The target is thioredoxin from Burkholderiales.

Target sequence: MPCITLAPENYQSVLDSLTDDTWIVACLCAEWCGTCRGYRQGFDELADRHPDKHVIWIDVENCADVVGDLEQENFPTLLVQFKGIITYYAPVLPDHRQVDRLLASLTSESIDTLLKQANSSDERKSWQENCNMRILLQNAIDEAS

Starting minibinder sequence: NREIRELQRRLAVTQQKIAATRARIQRDREQGPPPGVDPDENKARVAWLLRKQERTARKLAAAIEEARRQ

Every structure and binding outcome here is a computed prediction, with nothing measured in the laboratory.

Would you expect A44G+R45N to loosen the binder's hold? Both original residues rest against the target's W32, and R45 also hydrogen-bonds to the backbone of target E73.

Yes, the predicted hold is far looser, so the starting design remains the incumbent, our best so far. No reliable pose emerges for inspection. Smaller side chains may leave W32 poorly covered, and glycine can destabilize a helix, but we cannot divide the blame.

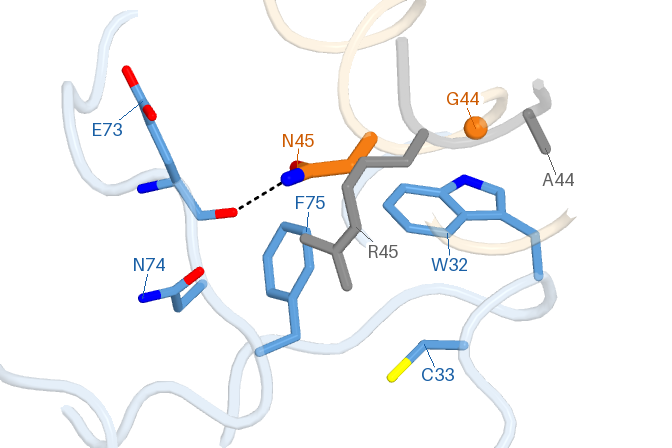
A44G+R45N is shown with target W32, E73 and F75, with old side chains gray, new ones orange and target residues blue. Dashes in these pictures mark polar contacts in a single prediction; the text follows the consensus of the predictions, so the two can differ.

Could you say whether W48I is a favourable change? This tryptophan, on the binder's second helix, lies against target W32, V60, E61, Q72 and F75.

It is predicted to be highly unfavourable, and we keep W48. The mutant cannot be placed on the target with confidence. Isoleucine is hydrophobic too, but its compact, branched shape probably cannot span the patch that a broad indole ring covers.

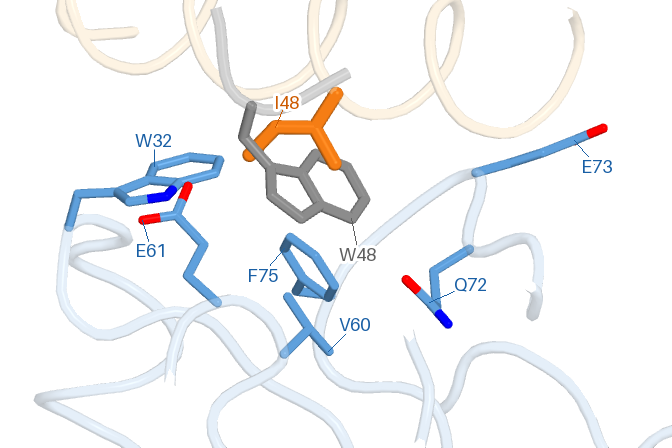
W48I is shown with target W32, V60, E61, Q72 and F75.

Where does A44G+T56D stand relative to the incumbent? Both sites are on the second helix, where A44 meets target W32 and T56 just grazes target D69.

It falls behind in predicted binding and is dropped. G44 only brushes target W32 and E61, and D56 has no lasting contact, although binder R55 now leans on target G68. Losing the alanine methyl could be costly, as could placing an acid near target D69.

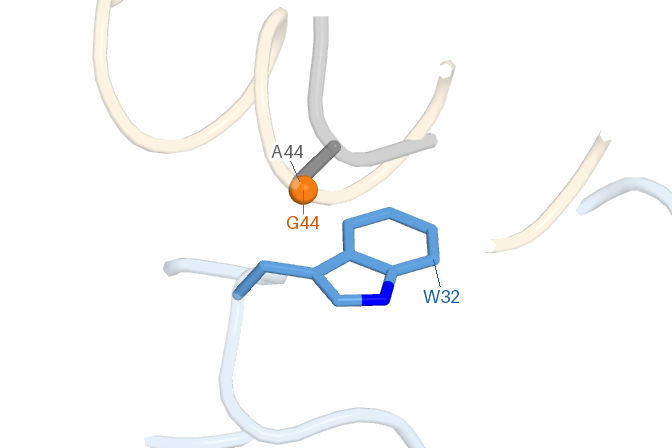
A44G is shown beside target W32.

Does K52N weaken the grip? The lysine, on the second helix, sits against target G68 and hydrogen-bonds to the backbone of target L70.

No, the modelled grip is about the same, and the incumbent stays. N52 still meets G68 without the bond to L70, while binder R24 gains a salt bridge to target E73. Either the lost bond matters little or the new bridge compensates.

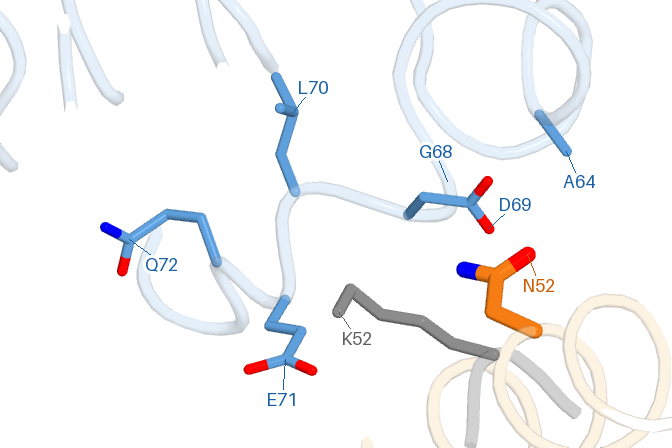
K52N is shown with target G68, D69 and L70.

Is W48F+R51Y good for binding? Binder W48 covers the patch around target W32 and F75, and R51, a helical turn away, forms a salt bridge with target E61.

No, the prediction is much worse, and neither mutation is kept. F48 still touches target W32, V60 and E61 but misses Q72 and F75. Y51 trades the salt bridge for contact with target A64, and binder K52 gains a hydrogen bond to target Q72. The smaller ring, the lost charge pair or both may be responsible.

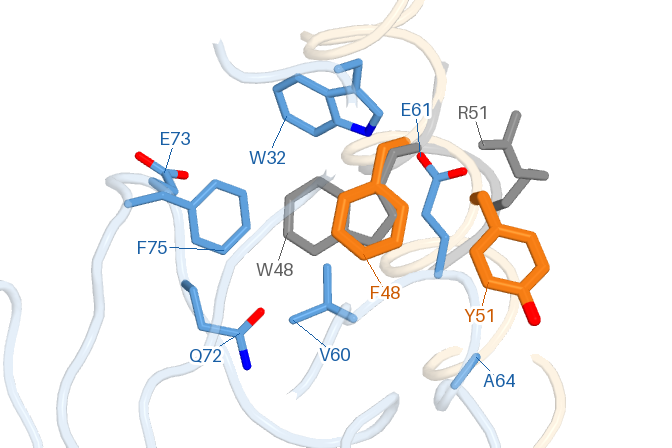
W48F+R51Y is shown with target W32, E61, A64 and F75.

Where would you place P39E+D40E against the incumbent? Binder P39 lies in a loop and D40 at the start of the second helix, neither in steady contact with the target.

The designs are about level in predicted binding, so we keep the incumbent. Neither glutamate engages the target, which probably explains the indifference.

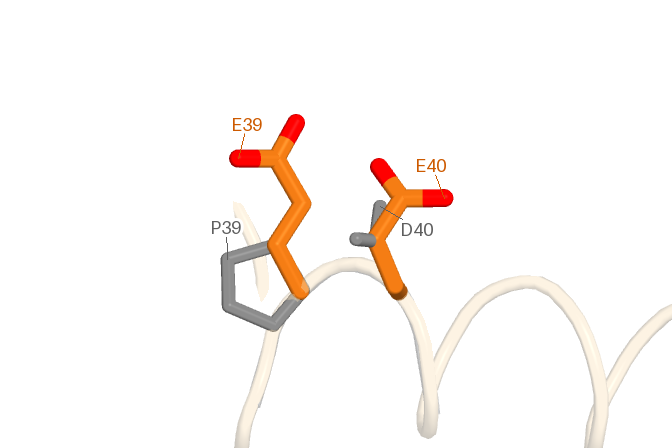
P39E+D40E is shown with no target residue near enough to draw.

Would T56Q loosen the hold, given that this binder threonine only skims target D69?

No, the computed hold is essentially unchanged, and the mutation is not adopted. Glutamine skims D69 too, so its extra reach apparently finds nothing useful.

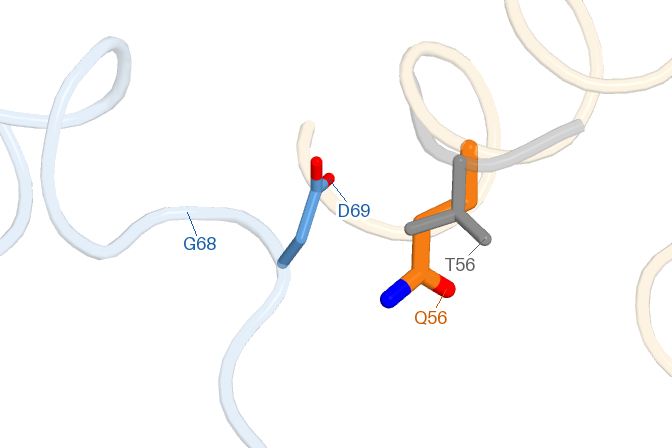
T56Q is shown with target G68 and D69.

Is T56V a favourable change? The same threonine, lightly touching target D69, now has its hydroxyl exchanged for a methyl.

Yes, predicted binding improves, and this design becomes the incumbent. V56 itself has no steady target contact, and binder W48 loses touch with target Q72. The first helix, however, engages: binder R9 forms a salt bridge with target E71, while R10 and K17 hydrogen-bond to the backbones of target D69 and Q72, respectively. The benefit therefore seems indirect. A nonpolar side chain may alter how the helices sit in a way that polar glutamine does not.

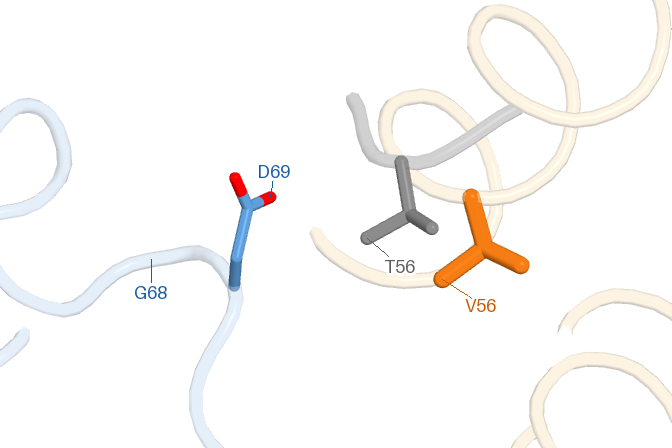
T56V is shown with target G68 and D69.

How does R55Y compare with this new incumbent? The arginine, on the second helix, lies along target G68 and D69 and pairs its charge with D69.

It is predicted to trail far behind, and R55 stays. Tyrosine still touches D69 but gives up both G68 and the salt bridge. This acidic spot seems to want a positive partner, which a neutral ring cannot supply.

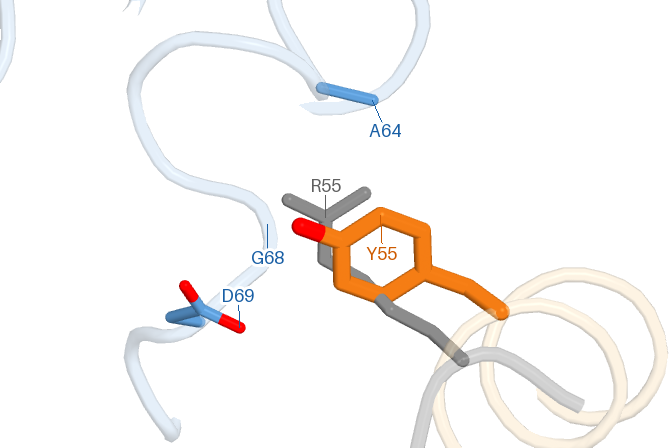
R55Y is shown with target A64, G68 and D69.

Do you expect a looser hold from R9H+R45F? On the first helix, R9 makes a salt bridge with target E71, and on the second, R45 rests on target W32.

The modelled hold loosens greatly, and the pair is discarded. H9 has no lasting contact, F45 meets target W32 and F75, and binder K52 loses the hydrogen bond it makes to the backbone of target G68 in the incumbent. Each mutation removes a positive charge facing an acidic surface, so either could contribute.

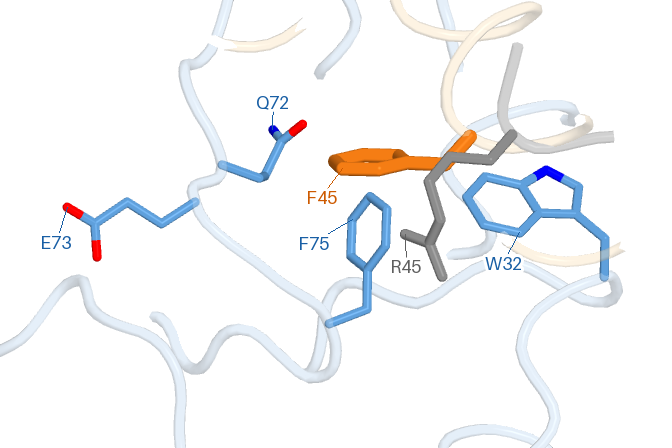
R45F is shown with target W32, E73 and F75.

Would you call R45Y alone favourable? Here the arginine resting on target W32 is the only residue changed.

No, it is strongly unfavourable in the prediction, and we retain R45. Tyrosine keeps the W32 contact, but binder K52 loses its bond to the backbone of target G68, and binder R55 no longer presses against target D69. Designs with asparagine, phenylalanine and tyrosine here all fare badly, suggesting that arginine's charge or flexible length helps seat the helix, though only tyrosine is tested alone.

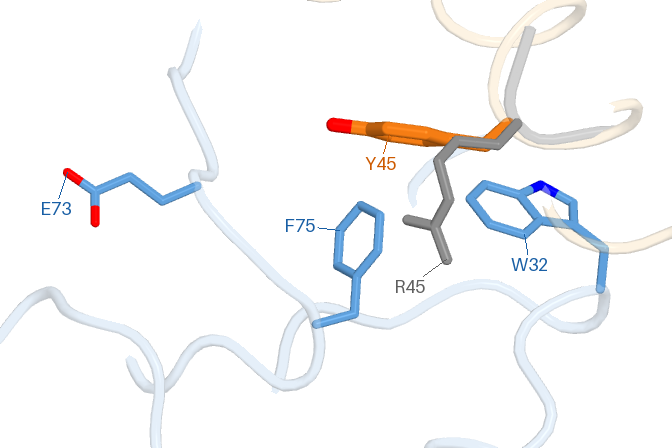
R45Y is shown with target W32, E73 and F75.

Where does K17R stand? This first-helix lysine donates a hydrogen bond to the backbone of target Q72.

It stands behind the incumbent in computed binding and is set aside. R17 merely grazes target E71. Binder R9 loses its bridge to E71, R10 its bond to target D69, and R55 its packing against D69. New contacts from binder W48 to target Q72 and binder K59 to target E143 do not make up the difference. The charge is conserved, so arginine's bulkier tip may be displacing the first helix.

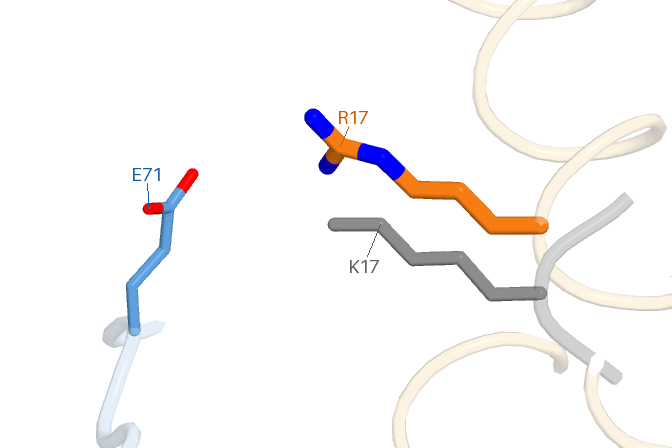
K17R is shown near target E71, with the old binder overlaid on the new pose.

Will K52Q+A57E slacken the grip? In the incumbent's second helix, K52 hydrogen-bonds to the backbones of target G68 and L70, while A57 has no steady target contact.

No, the predicted grip tightens, and both mutations join T56V in a new incumbent. Q52 keeps only the bond to G68, and E57 stays off the target. Elsewhere, binder K17 gains a hydrogen bond to the backbone of target E73, and binder R55 to that of G68. Glutamine may let its neighbours settle against this loop, or glutamate may stabilize the helix, but neither earns separate credit.

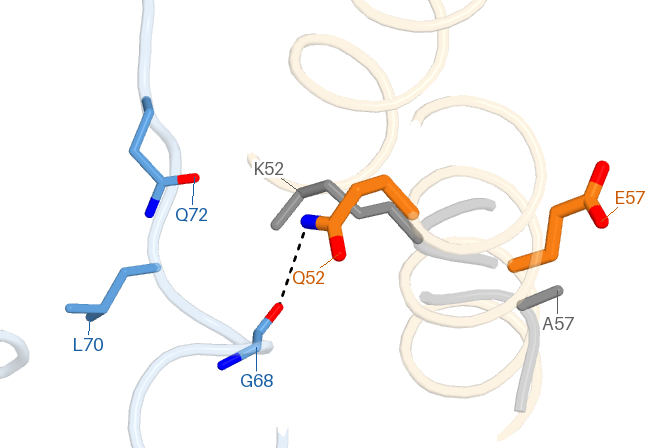
K52Q+A57E is shown with target G68, L70 and Q72.

Does R2K favour binding? This arginine, at the start of the first helix, makes only glancing contact with target D122.

It is predicted to be neutral and is not carried forward. Lysine has no persistent contact, suggesting that the original touch contributes little.

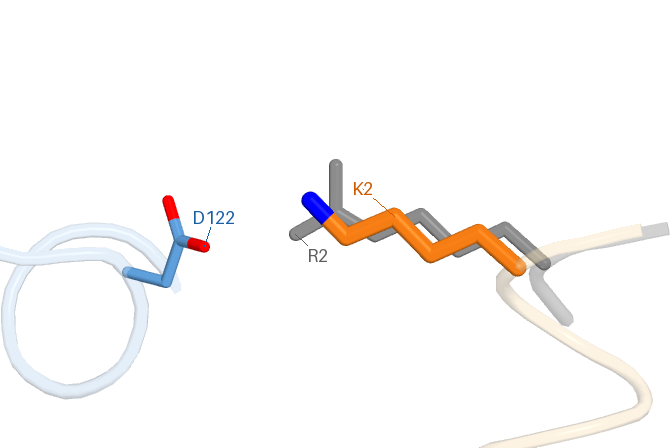
R2K is shown with target D122.

Where do you put D40E on its own? This binder aspartate has no regular partner on the target.

It comes out level with the incumbent in modelled binding, and D40 stays. Glutamate finds no partner either, consistent with the earlier design that also changes P39.

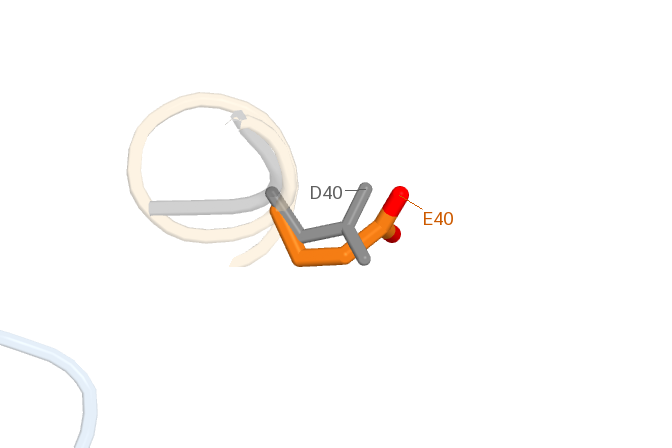
D40E is shown with no target residue within drawing distance.

Would A44G+Q52K loosen the hold? Binder A44 sits against target W32, and Q52 bonds to the backbone of target G68.

Yes, the predicted hold loosens, and the incumbent stands. G44 only brushes target W32 and E61, while K52 bonds to the G68 and L70 backbones again. Binder K17 and R55 lose their recently gained backbone bonds, and R10 leaves target E71, though salt bridges appear from binder R10 to target D69 and binder D38 to target R37. Every design containing A44G falls behind, making glycine suspect, but restoring the lysine could also contribute.

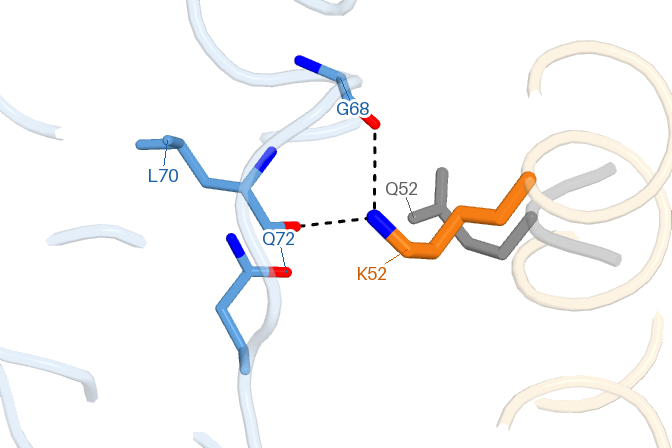
Q52K is shown with target G68, L70 and Q72.

Is N42D a helpful change? This asparagine lies early in the second helix, without steady target contact.

The prediction is neither helpful nor harmful, so N42 remains. Aspartate also stays clear of the target, presumably too far away for its charge to matter.

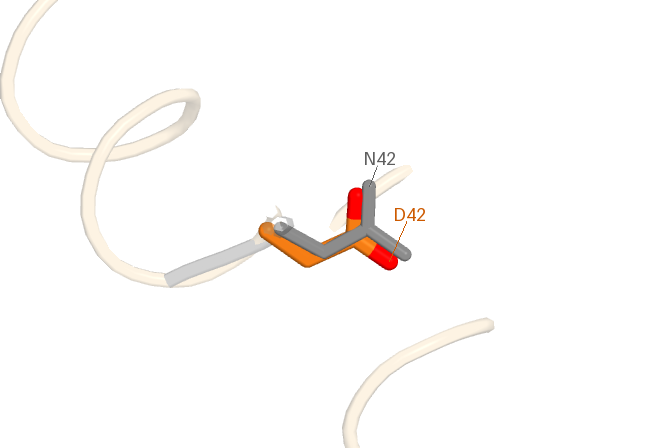
N42D is shown with no target residue close enough to include.

Where does R2K+R55S stand against the incumbent? Binder R2 grazes target D122, while R55 lies against target G68 and D69, bonding to the former's backbone and forming a salt bridge with the latter.

It lands far behind in predicted binding and is rejected. S55 manages only a hydrogen bond to D69, and binder R10 and K17 lose their backbone bonds to target D69 and Q72. Gains elsewhere fail to rescue it: binder K2 forms a salt bridge with D122, W48 meets Q72, and K59 bonds to the D69 backbone. Since R2K alone is neutral, serine is the likely culprit, lacking arginine's reach and, like tyrosine, its charge.

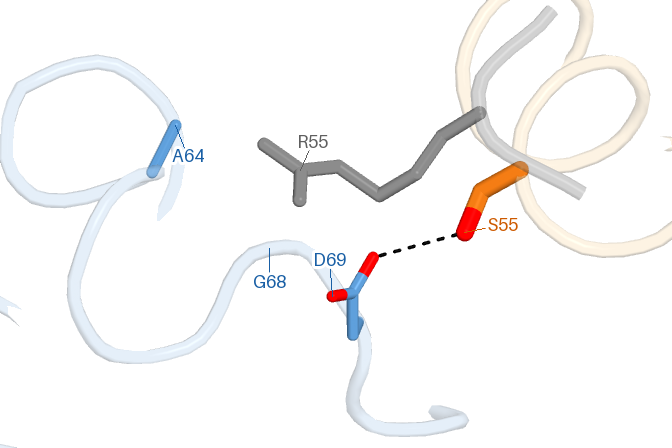
R55S is shown with target A64, G68 and D69.

The best design overall carries K52Q+T56V+A57E and is predicted to bind far better than the start, with a confidently modelled interface.

Final sequence: NREIRELQRRLAVTQQKIAATRARIQRDREQGPPPGVDPDENKARVAWLLRQQERVERKLAAAIEEARRQ

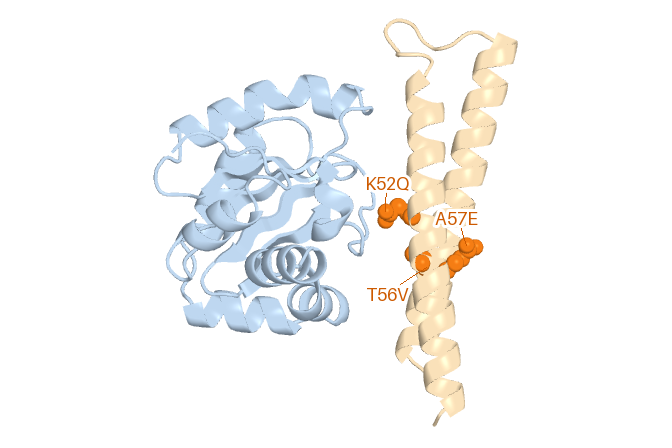
The whole final complex shows the target in pale blue, the binder in pale orange and the side chains of K52Q+T56V+A57E as orange spheres.

What, then, does this target want from a binder? The predictions favour a broad aromatic side chain, tryptophan, at binder position 48, covering target W32, V60, E61 and F75. Beside it they favour arginine at 45 and probably alanine at 44, both against W32. Binder E41 meets target W32, C33 and the G34 backbone, and binder R51 pairs with target E61, though no design isolates either contribution.

Along the target's acidic loop from G68 to E73, the predictions favour positive side chains and donors of hydrogen bonds to the backbone. Arginine at binder position 55 has the strongest support, and lysine beats arginine at 17. Binder R9, R10, Q52 and K59 complete that surface. Valine at 56 appears to help without a steady contact of its own, and glutamine at 52 is favoured in combination with glutamate at 57.

The predictions argue against shrinking binder W48, replacing R45 or R55 with neutral residues and, less certainly, putting glycine at 44. The substitutions tried at binder positions 2, 39, 40 and 42 leave predicted binding about where it is.